Mutating a minibinder against an IrrE N-terminal-like protein

The starting design is an 82-residue helical minibinder that rests its third and fourth helices and its tail against strands and loops of the target, an IrrE N-terminal-like domain-containing protein from Actinomycetes.

Target: MPLVKDIAREAAETVLREHWDGKYPVDPVRIANSLGMKVYLANLAENESGLIVKLPGQSAEIHINRTEPDARQSFTCAHELGHWIERGQQQDNEYSFVDRRDSRAMDAHEWYAEHFAANLLMPARDFIEVYDEGYTDSTLAKYFGVSPAAARSRMRNLGLG

Starting design: MTLKEAEDFVDSLPYKGKLKEETKKELYEAVKILYKSENSGEEMSEEEKKKVSRIILSAVKSSPQALLLKNLFPEEFEKIFQ

Modelled complex:
């Protein structure tokens, strides 16, 4: 049985192959738009980072809390896109999902979306190559358009540093 | 459209979970703001936009079709969702 992280990685690689313009930082809003989704900045509850909603016959919509910092908005968008990709594989036609900053144990769906976002924004081959050129967690974060914490997490995930 | 028609739309939505009546009450508040904006020519204040956004996006958790209110008030929602 394939691991959730491997399924999410392969999905992110497919999306990049089909919808990415090849430029860093990866722009998940542009990718989502290319996939027919709408992305909005919106006012959500104070502890909510983002929301995805899909209705039958309607474009899926990603709403990102406008109070989030830019790098976090980008990661949140990639995360919600991961939920959309996963649910498209399950043929769900109507759903909504709200992401929060709470430090709860992740279920398999959140695990999928986190790995999808990491692989979409920080593709392993290029991340390793840039790391090997001597980039630090802060300069990796800037290069890939993510937070330093996300870049550090990616380094650990890939066995770097 | 009339205020009653918009409130009837809210009543017609499928709701999941335990907070149906509270969700409907909040949606009526959002509809009143949207209706006033559409019919008076007064623009929503920043606080009203924030309130409507939060109500609608909270409501979609129990009734995703609540998002269809944007089709009833398209100009107002262009100002709320960017």
């Amino acid at each position: 049985m394939p691991l959730v992280k491997d399924i999410a990685r392969e999905a992110a690689e497919t999306v990049l192959r089909e919808h990415w313009d090849g430029k860093y930082p990866v722009d998940p809003v542009r990718i989502a738009n290319s996939l027919g989704m709408k992305v909005y900045l919106a006012n959500l509850a104070e502890n909510e980072s983002g929301l995805i909603v899909k209705l039958p016959g309607q474009s899926a919509e990603i709403h990102i809390n406008r109070t989030e910092p830019d790098a976090r908005q980008s990661f949140t968008c990639a995360h919600e896109l991961g939920h959309w990709i996963e649910r498209g594989q399950q043929q769900d036609n109507e759903y909504s999902f709200v992401d929060r900053r709470d430090s709860r144990a992740m279920d398999a769906h959140e695990w999928y979306a986190e790995h999808f976002a990491a692989n979409l924004l920080m593709p392993a081959r290029d991340f390793i190559e840039v790391y090997d050129e001597g980039y630090t967690d802060s300069t990796l974060a800037k290069y890939f358009g993510v937070s330093p914490a996300a870049a550090r997490s990616r380094m650990r995930n890939l066995g770097l540093g | 459209m009339t205020l009653k028609e918009a409130e009837d739309f809210v009543d017609s939505l499928p709701y999941k979970g335990k907070l149906k009546e509270e969700t409907k009450k909040e949606l009526y508040e959002a509809v009143k703001i949207l209706y006033k904006s559409e019919n008076s020519g007064e623009e929503m204040s920043e606080e009203e936009k924030k309130k409507v956004s939060r109500i609608i996006l909270s409501a979609v958790k129990s009734s995703p079709q609540a998002l269809l209110l944007k089709n009833l008030f398209p100009e107002e929602f262009e100002k709320i969702f960017q």

From helix 3, the binder's Leu57 lies against target Leu44 and His63, and its Lys61 forms a salt bridge with target Glu48. From helix 4, Leu67 and Leu68 cover target Val53 and Leu55, respectively, while Lys70 pairs with target Glu61. All structures and outcomes here are computed, judged from modelled interfaces rather than measured. Each trial mutates the working design, the best so far, and is compared with it.

1. Binder Lys50, in helix 3, rests against target Asn43. What does K50L do? Result: The variant is a better predicted binder and becomes the working design. Leu50 keeps the Asn43 contact, and binder Pro64 gains target Tyr95, though binder Ser53 loses its hydrogen bond to the Asn43 backbone. Leucine may suit a spot where lysine's charge has no partner.

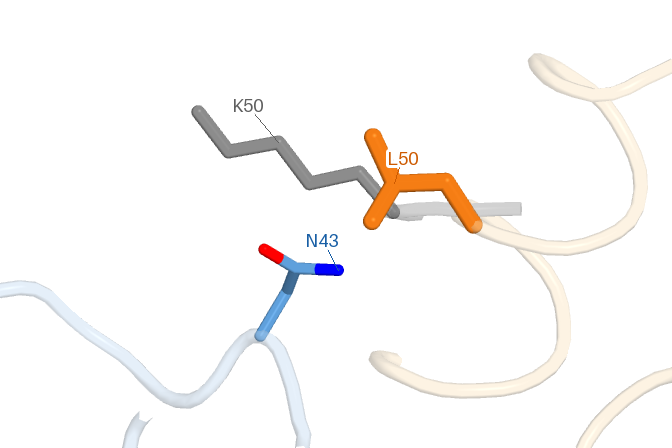
K50L beside target Asn43, with the old side chain gray, the new one orange and target residues blue. Each close-up shows one of several predicted models, with close polar atoms joined by dashes; the text counts only contacts that most of the models share.

2. Binder Leu57 touches target Leu44 and His63. Binder Lys61 pairs with target Glu48 and contacts Leu51 and Val98, near the like-charged Arg100, while binder Asn71 has no steady contact. How do L57Y, K61L and N71Q fare together? Result: This is a far poorer predicted binder. It has no reliable modelled placement, and no single mutation can be blamed.

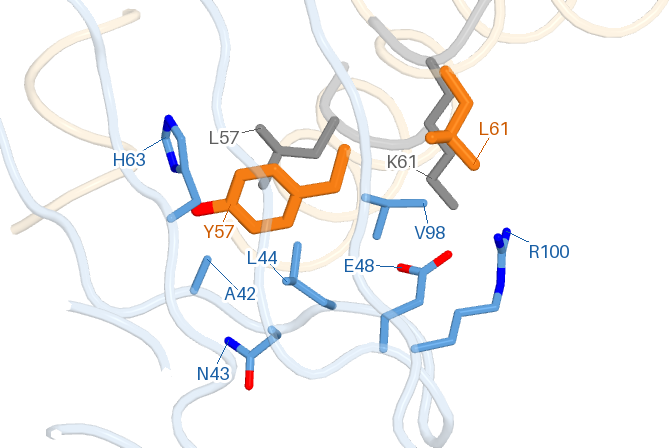
L57Y and K61L overlaid on the earlier pose, near target Leu44, Glu48 and His63.

3. In the binder's tail, Phe81 lies against target Tyr40 and His63. What follows from F81I? Result: The change makes a far poorer predicted binder, with no trustworthy pose. In this setting, the smaller, branched isoleucine may fail to span both target rings.

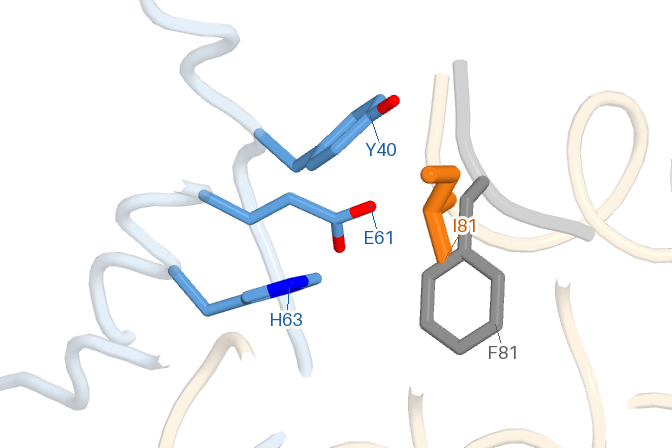
F81I overlaid on the earlier pose, near target Tyr40 and His63.

4. What if L57Y and K61L come without N71Q, replacing the binder's leucine at target Leu44 and His63 and its lysine at target Glu48? Result: Again the variant is a far poorer predicted binder, and its position is uncertain. N71Q is therefore not needed for the loss.

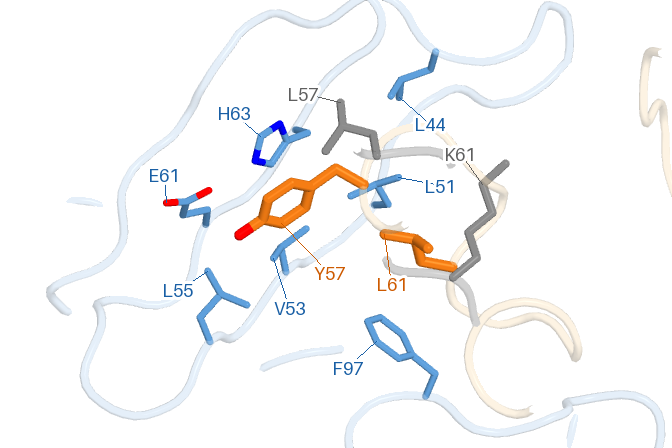
K61L and L57Y, with target Leu44, Leu51 and His63.

5. How does L57Y do alone, putting a ring where the binder's leucine meets target Leu44 and His63? Result: It gives a far poorer predicted binder that finds no dependable pose. The bulkier tyrosine may be hard to accommodate with the rest of the binder as it stands.

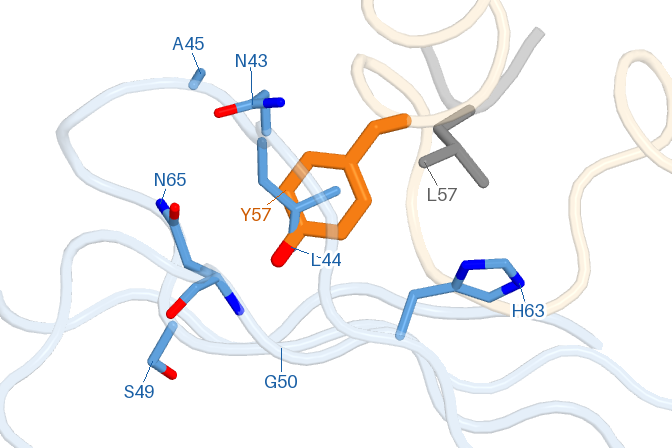
L57Y overlaid on the earlier pose, near target Leu44 and His63.

6. Binder Lys61 pairs with target Glu48, and binder Phe81 touches target Tyr40 and His63. What comes of K61L with F81I? Result: The pair yields a far poorer predicted binder, with no settled placement. F81I does that by itself, so this says little about position 61.

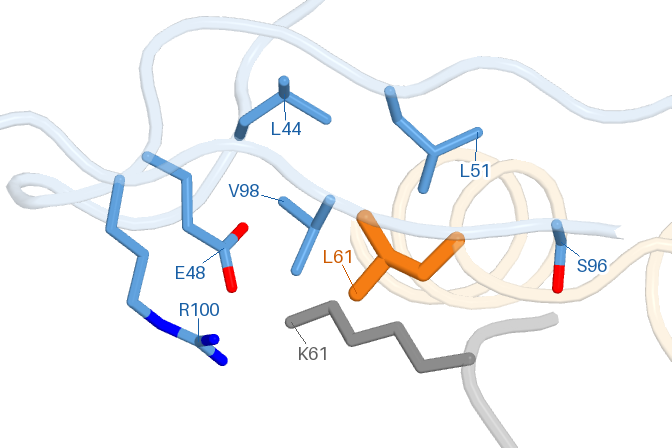
K61L overlaid on the earlier pose, near target Glu48, Leu51 and Val98.

7. Binder Lys70, in helix 4, forms a salt bridge with target Glu61. What is the effect of K70R? Result: The variant is a poorer predicted binder, and its pose is doubtful. Arginine keeps the positive charge, so its broader tip may be the difficulty here, but no reliable contacts confirm that.

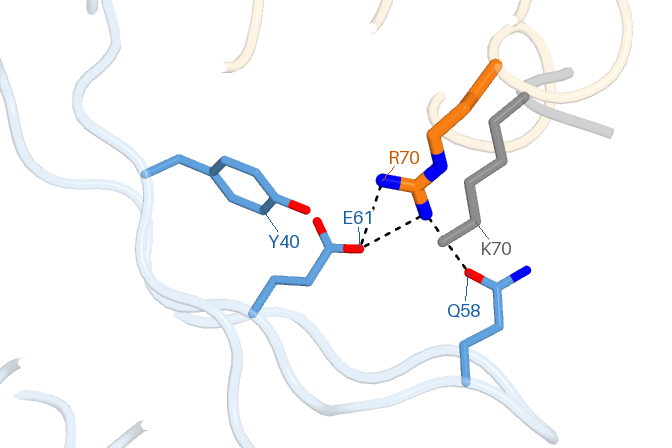
K70R, with target Tyr40, Gln58 and Glu61.

8. K61L and K70R alter the binder lysines that pair with target Glu48 and Glu61, respectively. How does the combination compare? Result: It is a far poorer predicted binder, again without a credible pose. The drop exceeds that of K70R alone, suggesting that the Glu48 salt bridge matters.

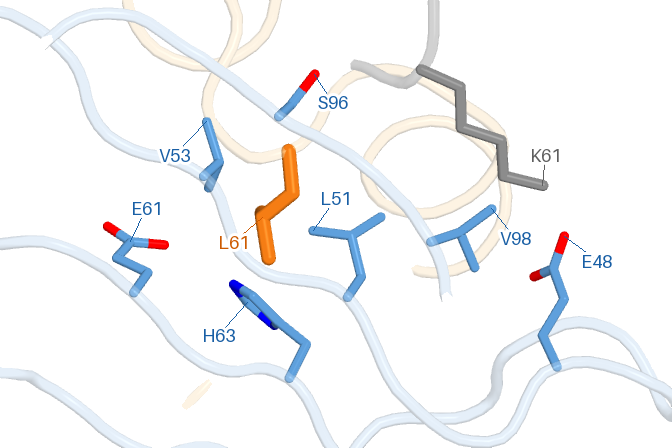
K61L overlaid on the earlier pose, near target Glu48, Leu51 and Val98.

9. Binder Arg54 grazes target Asn43, while binder Lys61 pairs with target Glu48 and binder Phe81 meets target Tyr40 and His63. What do R54N, K61E and F81L do? Result: They make a far poorer predicted binder that cannot be placed with confidence. A glutamate facing target Glu48 could be repelled, though the three effects cannot be separated.

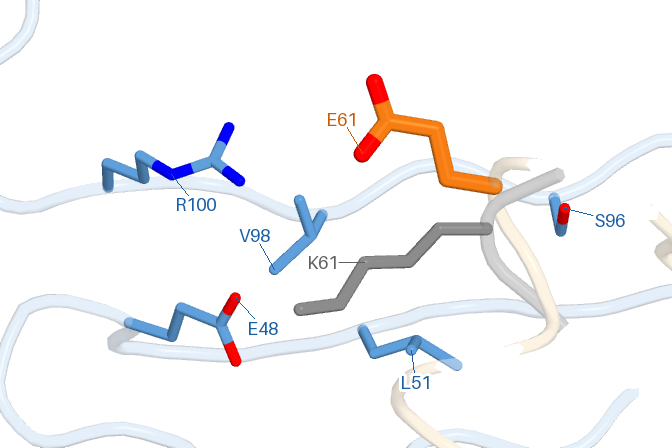
K61E overlaid on the earlier pose, near target Glu48 and Arg100.

10. Binder Asp8, in helix 1, has no steady target contact, whereas binder Lys61 pairs with target Glu48. What happens with D8N and K61L? Result: A far poorer predicted binder emerges, with no reliable pose. The lost salt bridge is the likelier cause, although D8N could contribute.

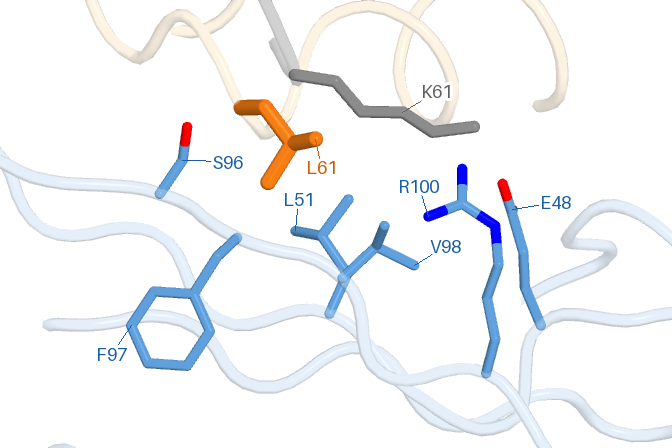
K61L overlaid on the earlier pose, near target Glu48, Val98 and Arg100.

11. Binder Leu50, Lys61 and Leu68 contact target Asn43, Glu48 and Leu55, respectively. How do L50N, K61N and L68P fare? Result: This variant is a far poorer predicted binder whose placement is unresolved. Proline may disrupt helix 4, and the asparagines give up a nonpolar side chain and a salt bridge, so any of them could be responsible.

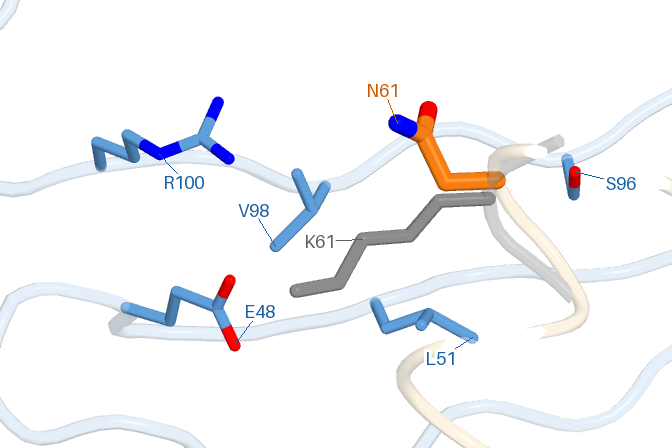
K61N overlaid on the earlier pose, near target Glu48 and Leu51.

12. Binder Glu38, in helix 2, has no steady contact. Binder Leu57 touches target Leu44 and His63, and binder Lys70 pairs with target Glu61. What do E38H, L57Y and K70R do together? Result: The combination is a better predicted binder, and all three mutations enter the working design. Tyr57 lies against target Ala42, Leu44, Leu51 and His63 and hydrogen-bonds to His63. Arg70 keeps the salt bridge and adds a hydrogen bond to target Gln58, while binder Ser53 regains its bond to the Asn43 backbone. His38 stays off the target. The added polar contacts plausibly help, but they do not explain why two mutations that hurt separately are tolerated here.

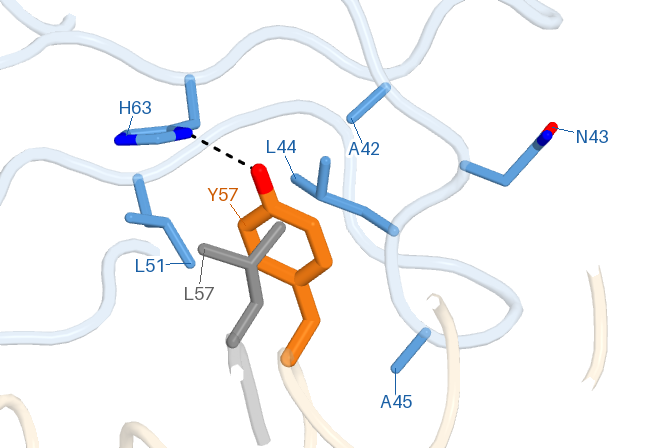
L57Y, with target Ala42, Leu44, Leu51 and His63.

13. Binder Phe81 now touches target Ala42, and the backbone of binder Gln82 hydrogen-bonds to target Arg66. What follows from F81I with Q82R? Result: The variant is a far better predicted binder and becomes the working design. Ile81 rests on target Tyr40, and Arg82 makes a backbone-to-backbone hydrogen bond with target Leu41, despite lying near the like-charged Arg66. The tail may sit better along this strand. F81I hurts in trial 3, so its value seems to depend on its surroundings, and neither mutation earns sole credit.

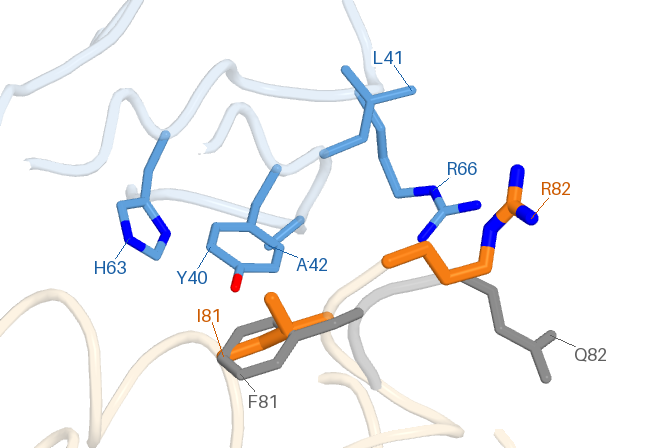
Q82R and F81I, with target Tyr40, Leu41 and Arg66.

14. Binder Leu50 touches target Asn43, binder Arg70 engages target Gln58 and Glu61, and binder Ile81 meets target Tyr40. How do L50K, R70N and I81W compare? Result: Together they give a poorer predicted binder. Lys50 only brushes Asn43, and Asn70 has no steady contact. Trp81 keeps Tyr40 and its backbone bonds to target Arg66, but binder Arg82 loses its bond to Leu41. These losses probably outweigh the gains, with no mutation singled out.

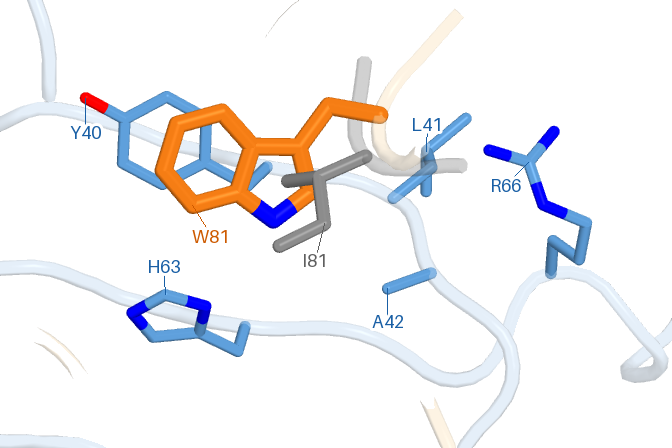
I81W, with target Tyr40, Leu41 and Arg66.

15. Binder Leu67, in helix 4, lies against target Val53 and His63. What does L67K do? Result: It produces a far poorer predicted binder with no dependable pose. Burying a charge against valine's nonpolar side chain is probably costly.

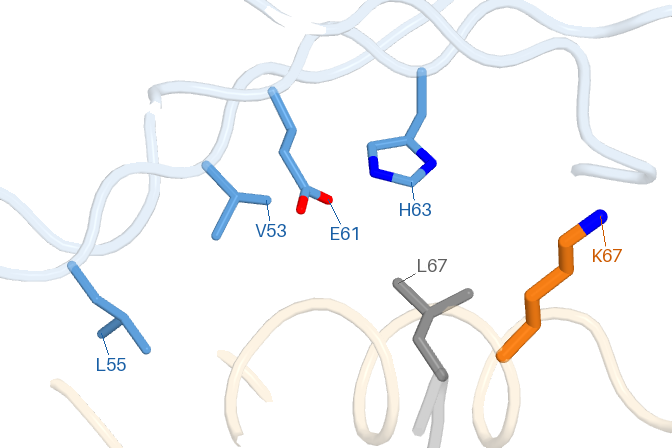
L67K, with target Val53, Leu55 and His63.

16. Binder Tyr57 contacts target Ala42, Leu44 and His63, hydrogen-bonding to the histidine. What is the effect of Y57L? Result: The reversion is a far poorer predicted binder. Leu57 touches target Leu44, Leu51 and His63 but misses Ala42 and cannot make the hydrogen bond. Despite new contacts from binder Val60 and Lys61, the Arg70 bond to target Gln58 and the Arg82 bond to target Leu41 disappear. Tyrosine seems to support this particular arrangement, although it hurts in the setting of trial 5.

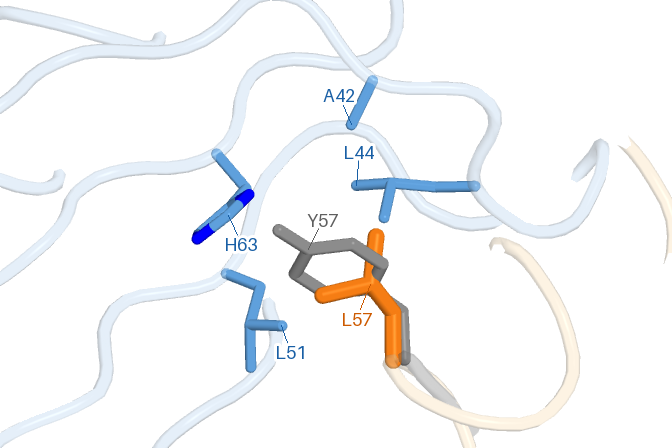
Y57L with the old binder overlaid on the new pose, near target Ala42, Leu44, Leu51 and His63.

The best design overall comes from trial 13 and carries E38H, K50L, L57Y, K70R, F81I and Q82R. It is a far better predicted binder than the start, with a confidently modelled interface.

Final design: MTLKEAEDFVDSLPYKGKLKEETKKELYEAVKILYKSHNSGEEMSEEEKLKVSRIIYSAVKSSPQALLLRNLFPEEFEKIIR

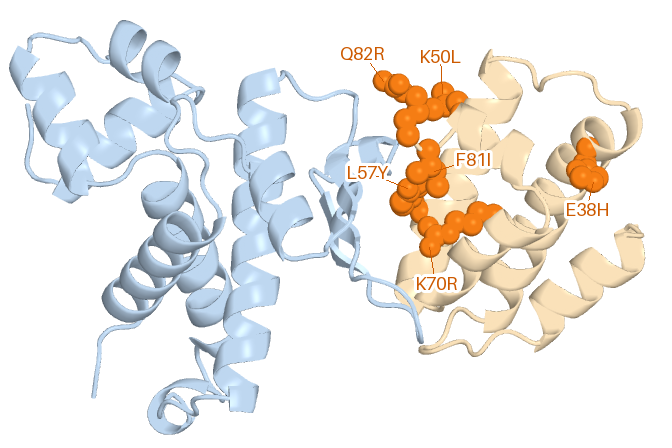
The final complex, with the target pale blue, the binder pale orange and side chains that differ from the start as orange spheres.

For this target, the predictions favor a nonpolar center bordered by polar contacts. Binder leucines at 50, 67 and 68 cover target Asn43, Val53 and Leu55, respectively, and binder Ser53 bonds to the Asn43 backbone. Tyrosine at 57 offers a ring for target Ala42 and Leu44 and a hydrogen bond for His63. Positive side chains, lysine at 61 and arginine at 70, meet target Glu48 and Glu61. In the tail, isoleucine at 81 rests on target Tyr40, and the backbone of Arg82 pairs with target Leu41.

The predictions disfavor lysine at 67 and a return to leucine at 57. Every variant replacing Lys61 also fares worse, though none changes it alone. Tyr57, Arg70 and Ile81 are favored only in combination with other mutations, since each gives a poorer predicted binder when added singly to the earlier working design.